Client: The target is the OX-2 membrane glycoprotein-like protein of Salmonidae: MVRVKSYLTLLLLFLPEGLSQLVRTQQVVTATLGEDAHFSCRLMKPKNVLQVTWQKVTPGATENVATYNKRFGPVVNPPFQRKVEFEDEGLQNYSIVIRGVSRGDESCYKCLFNAYPEGAISGRTCLQINGKI

The starting minibinder is: PPPAFPPFDLKTQRQVERALERLRNDPERDVRIEEDPLPDGRLVYFVQDRYGNRAVLWSPEPDDQ

Consultant: The structures and effects I describe are computed predictions, not measurements, and real binding may differ.

Client: The first trial puts tyrosine in place of binder Arg32, which rests on target Phe72, and leucine in place of Tyr51, which grazes target Pro78. How does the interaction change?

Consultant: It is predicted to be greatly diminished. No reliable binding arrangement emerges, so the cause is unclear. The starting design remains the template, our best so far.

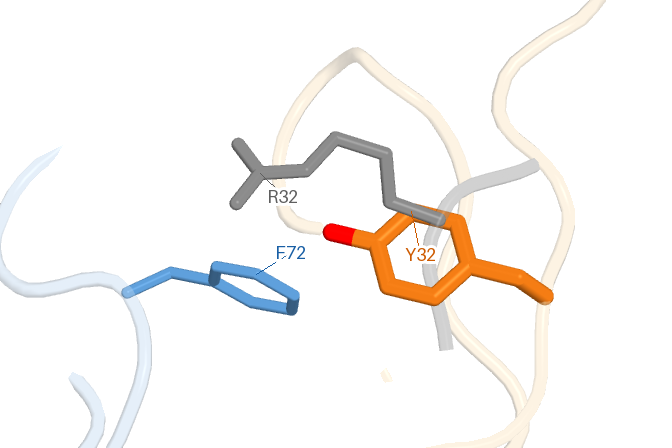
Tyrosine in place of Arg32 near target Phe72, overlaid on the earlier pose, with old side chains gray, new ones orange and target residues blue. In every panel, a dashed line is a polar contact in that particular model; only those that persist from model to model count as bonds in the text.

Client: Next, tryptophan replaces Leu38, which touches target Leu50 and Tyr116, and leucine replaces Asp40, which hydrogen-bonds to that tyrosine. Better, worse or a tie?

Consultant: Far worse in the prediction, with no convincing pose. Crowding or the loss of a polar partner for Tyr116 could be responsible.

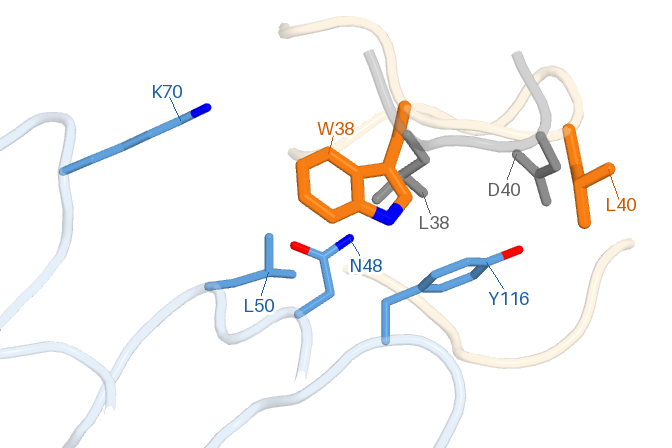
Tryptophan at 38 and leucine at 40, with target Leu50, Lys70 and Tyr116.

Client: Leucine replaces Asp36, salt-bridged to target Arg71, and arginine replaces Phe46, which lies against target Leu50 and Asn69 through Phe72. Does this bind more tightly than the template?

Consultant: No, far less tightly, as modelled, and its placement is uncertain. Removing an acid and adding a positive charge near the target's Lys70 and Arg71 plausibly causes repulsion.

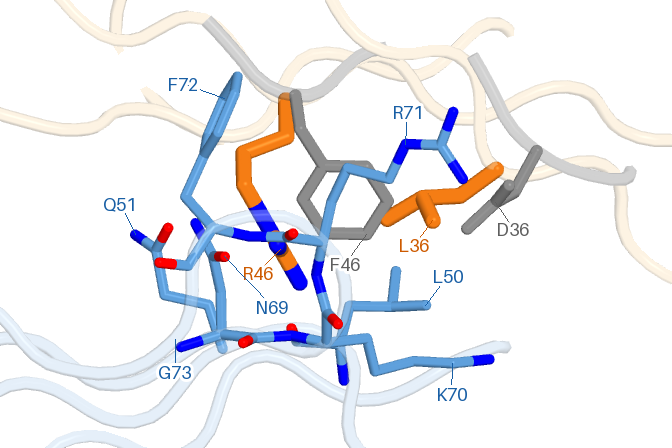
Arginine at 46 and leucine at 36, overlaid on the earlier pose, with target Leu50 and Asn69 through Phe72.

Client: Take glutamate in place of Val47 and serine in place of Ala55, which only brush target Phe72 and Gln51, respectively. Is that a gain of binding?

Consultant: No, a large loss is expected, with no dependable pose. Such faint contacts don't explain it; more polar side chains might unsettle the binder's own strands.

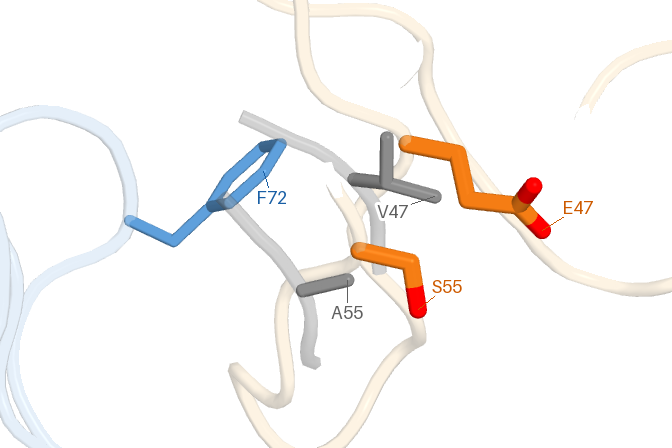
Glutamate at 47 and serine at 55, overlaid on the earlier pose, with target Phe72.

Client: Aspartate replaces Glu34, which touches target Phe72 and salt-bridges Arg71, while tyrosine replaces Val56, which meets target Leu50 and Gln51. Could that cost some grip?

Consultant: Yes, the predicted grip loosens sharply, leaving no trustworthy arrangement. Aspartate may be too short for the packing, or tyrosine too bulky.

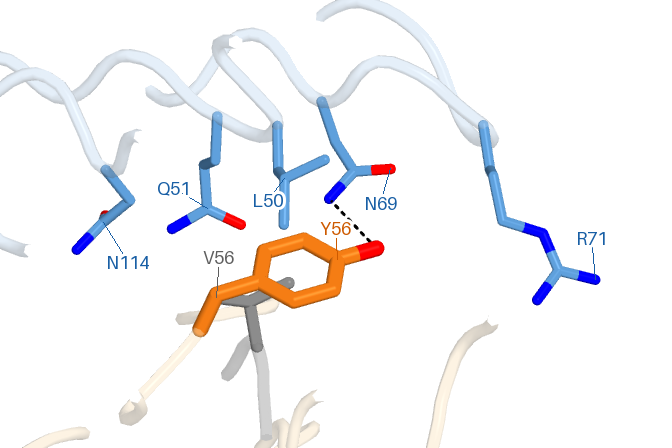
Tyrosine in place of Val56, with target Leu50, Gln51 and Asn114.

Client: Tyrosine replaces Arg42, which skims target Tyr116. Alanine replaces Arg54, which touches target Thr67, Phe72 and Val75 and hydrogen-bonds to the backbone of Phe72 and Gly73. What happens to the interaction?

Consultant: It is predicted to be enhanced, and this becomes the template. Tyr42 settles against target Tyr116, which now hydrogen-bonds to the binder's Pro39 backbone instead of Asp40. Ala54's backbone bonds to target Gln51. Aromatic packing or a closer approach of the strand may help, but the replacements can't be credited separately.

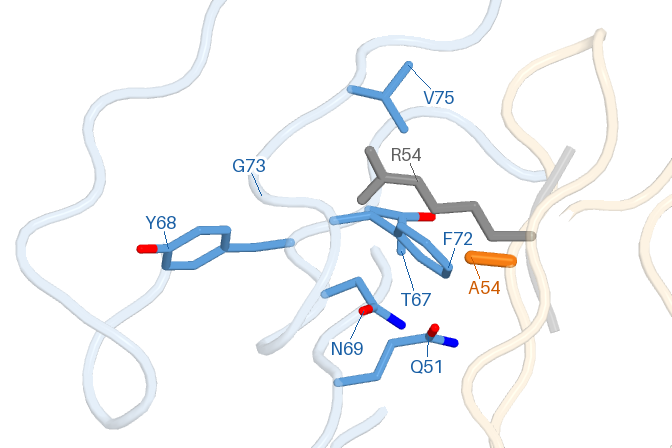
Alanine in place of Arg54, with target Gln51, Thr67, Phe72 and Val75.

Client: How would you rate aspartate in place of Glu35, which grazes target Arg71, with tyrosine in place of Leu38, which rests on target Tyr116?

Consultant: Worse, by prediction. Tyr38 adds contact with target Leu50 and a hydrogen bond to Lys70, but binder Trp58 loses target Leu50, Ala115 and Gly119. The larger ring may displace a more valuable neighbor.

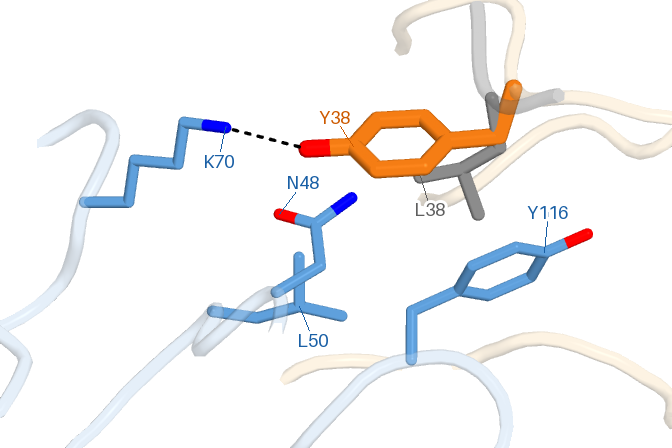
Tyrosine in place of Leu38, with target Leu50, Lys70 and Tyr116.

Client: Phenylalanine replaces Arg32, on target Phe72, and tyrosine replaces Phe46, against target Leu50 and Lys70 through Phe72. Is binding tighter?

Consultant: No, it is computed to be weaker. Both rings keep those contacts and Tyr46 adds target Asn69, but the binder's Tyr42 packing and Ala54 hydrogen bond disappear. A shift in the binder's seating may be the cost.

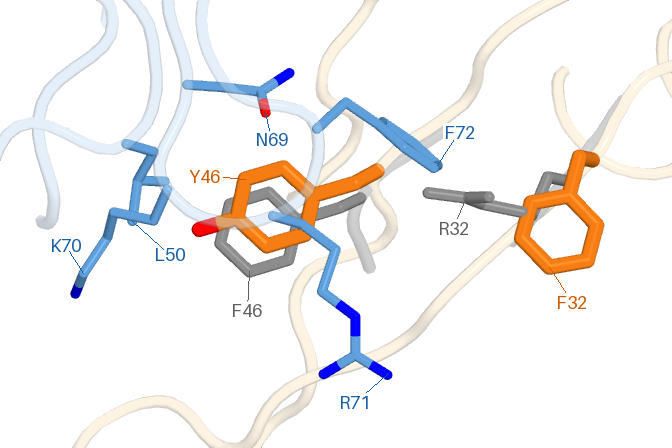
Tyrosine at 46 and phenylalanine at 32, with target Leu50 and Asn69 through Phe72.

Client: Tyrosine replaces Val47, barely in reach of target Phe72, and arginine returns in place of Ala54, whose backbone bonds to target Gln51. Does this gain binding?

Consultant: No, it is predicted to lose binding. Arg54 regains its packing and bonds to the target backbone at Thr67, Phe72 and Gly73, while Tyr47 stays peripheral. The contacts don't explain the decline, though arginine may pay heavily for shedding water.

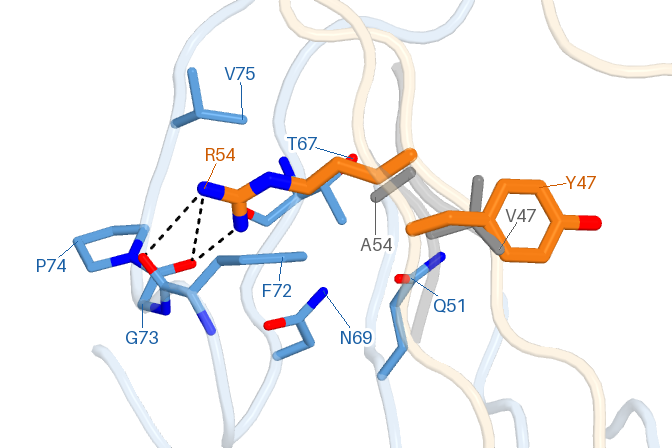
Arginine at 54 and tyrosine at 47, with target Gln51, Thr67, Phe72 and Val75.

Client: Could the grip suffer with tryptophan in place of Asp36, the salt-bridge partner of target Arg71, and leucine in place of Asp40, now just brushing target Tyr116?

Consultant: Yes, the modelled grip loosens greatly. Trp36 lies against Arg71 without balancing its charge, and Leu40 finds no lasting contact. Backbone bonds form to target Asn64 and Asn69 while the one to Gln51 goes. Losing the salt bridge is a plausible cause, though Leu40 also appears in an earlier large drop.

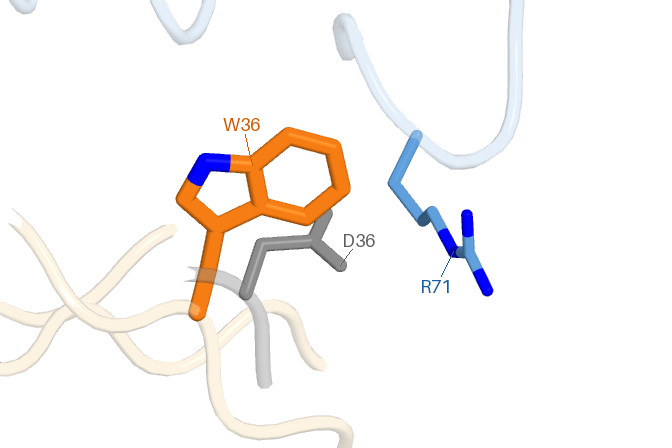
Tryptophan in place of Asp36, with target Arg71.

Client: Methionine replaces Glu34, which touches target Phe72 and salt-bridges Arg71, and glutamine replaces Ala54, backbone-bonded to target Gln51. How is the interaction altered?

Consultant: The prediction shows it enhanced, so both replacements enter the template. Met34 keeps the packing without the salt bridge, which Asp36 still supplies. Gln54 touches target Thr67, Asn69 and Val75 and bonds to the backbone of Asn69 and Gly73. Binder Ala55 gains a backbone bond to Asn69, and target Tyr116 trades Tyr42 packing and the Pro39 bond for a bond to Asp40. A neutral amide may suit the target's exposed backbone, though methionine could contribute too.

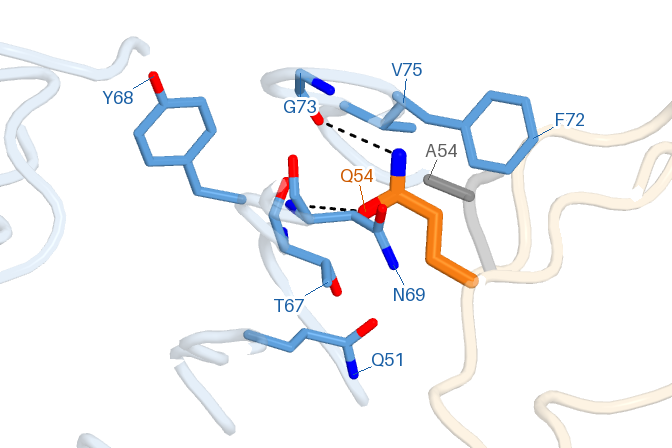
Glutamine in place of Ala54, with target Thr67, Asn69, Gly73 and Val75.

Client: Arginine replaces Val44, which sits on target Leu50, and leucine replaces Ala55, backbone-bonded to target Asn69. Better, worse or level?

Consultant: Far worse, as predicted, with no credible pose. A charge probably suits Leu50 poorly, and position 55 may lack room for leucine.

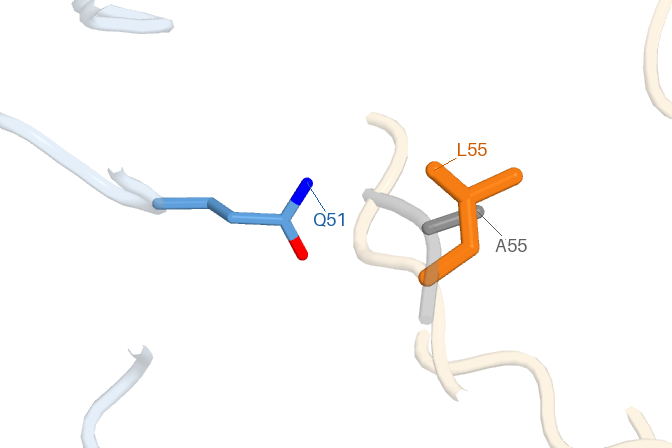
Leucine in place of Ala55, with target Gln51.

Client: Tryptophan replaces Phe46, against target Leu50 and Asn69 through Phe72, and glycine replaces Trp58, which covers target Leu50, Tyr116 and Pro117. Does it hold more tightly?

Consultant: No, it is expected to hold far less tightly. Trp46 keeps the same partners, but Gly58 makes no stable contact, and the binder's Asp40 and Ala55 hydrogen bonds vanish. Uncovering that hydrophobic patch probably matters, although Trp46 may share the blame.

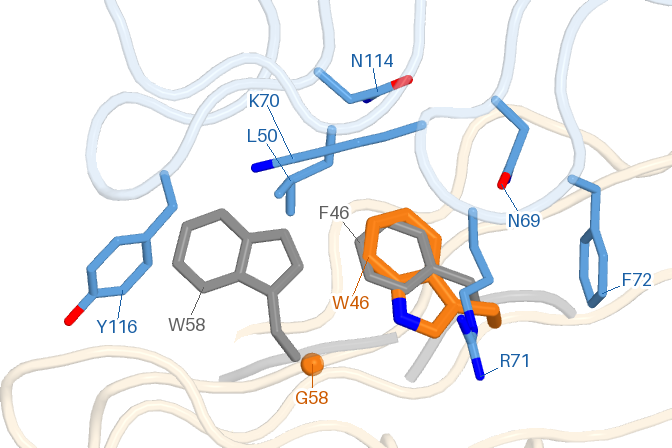
Tryptophan at 46 and glycine at 58, with target Leu50, Phe72 and Tyr116.

Client: Is there a gain from arginine in place of Gln48, on target Phe72, with tyrosine in place of Ala55, backbone-bonded to target Asn69?

Consultant: No, the computed loss is large. Arg48 still meets Phe72, but Tyr55 only grazes target Gln51 and Asn69, and binder Gln54 loses its hold on Asn69. The ring may push this strand out of position.

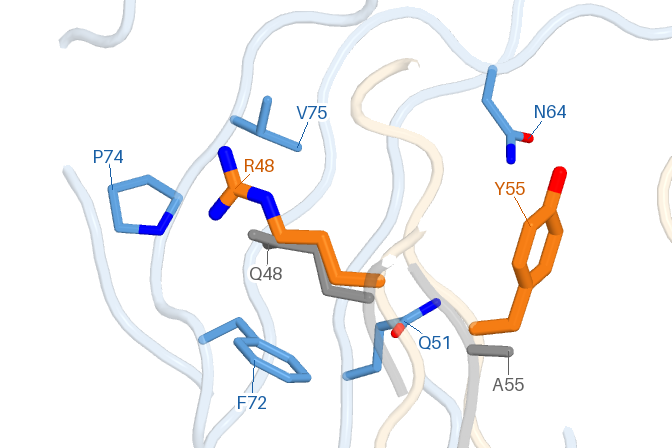
Arginine at 48 and tyrosine at 55, with target Gln51, Phe72 and Val75.

Client: Serine replaces Ala4, which touches target Asn64, and glutamine replaces Pro7, which has no persistent target contact. Could this weaken the grip?

Consultant: No, the predicted grip tightens, and this becomes the template. Ser4 bonds to the backbone of target Asn64, and binder Phe5 adds a backbone bond to that residue. Gln7 lies on target Leu112 and hydrogen-bonds to Asn114. Together they seem to anchor the binder's N-terminal loop.

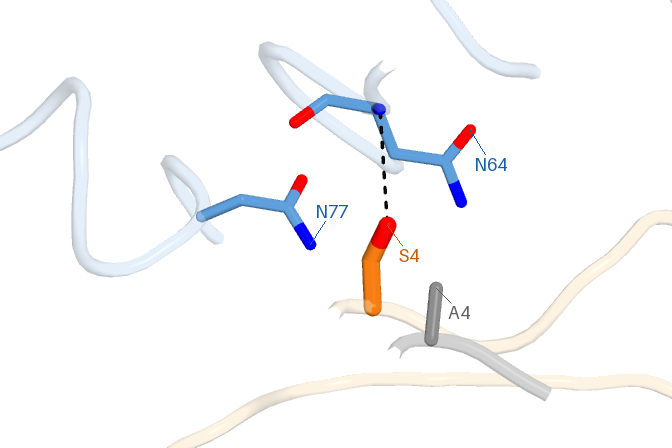
Serine in place of Ala4, with target Asn64 and Asn77.

Client: Glycine replaces Asp30, which makes no steady contact with the target, and isoleucine replaces Leu38, on target Tyr116. What is the effect on the interaction?

Consultant: It is greatly diminished in the prediction, with no reliable pose. Glycine might loosen the binder's loop, or isoleucine's branching might fit poorly; the contacts can't decide.

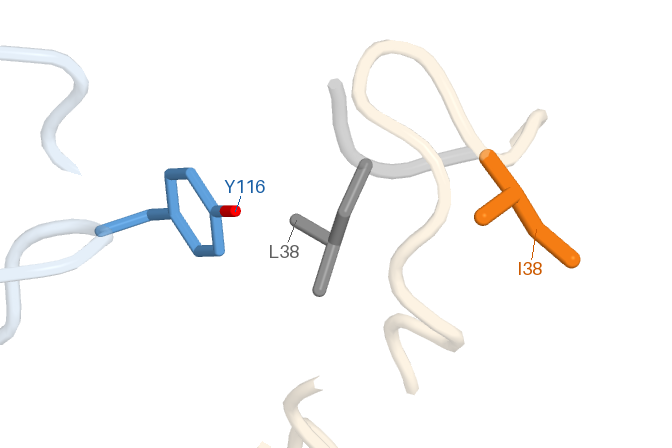
Isoleucine in place of Leu38, overlaid on the earlier pose, with target Tyr116.

Client: Which design is best overall?

Consultant: The one carrying Ser4, Gln7, Met34, Tyr42 and Gln54. It is predicted to bind far better than the start, with a confidently modelled interface: PPPSFPQFDLKTQRQVERALERLRNDPERDVRIMEDPLPDGYLVYFVQDRYGNQAVLWSPEPDDQ

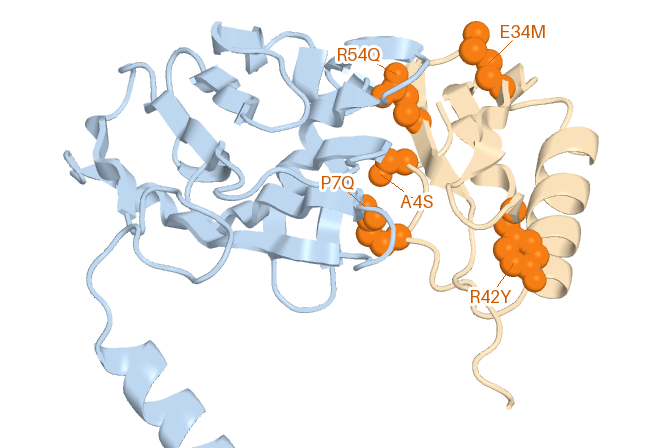
The final complex, with the target pale blue, the binder pale orange and side chains that differ from the start as orange spheres.

Client: What does this target want from a binder?

Consultant: The predictions favor hydrophobic cover for its Leu50, Phe72 and Tyr116, supplied by binder Met34, Leu38, Val44, Phe46, Val56 and Trp58. They favor aspartate at 36 to pair with target Arg71, and at 40 to hydrogen-bond with target Tyr116. Neutral polar side chains complete the interface: Gln54 against the target's Asn69 and Gly73 backbone, and Ser4 and Gln7 at its Asn64 and Asn114.

They argue against arginine at binder positions 44 and 46, larger rings at 46, swapping Leu38, enlarging Ala55 or Val56, and removing Trp58 or either aspartate. Every replacement comes paired with another, so these preferences remain inferences.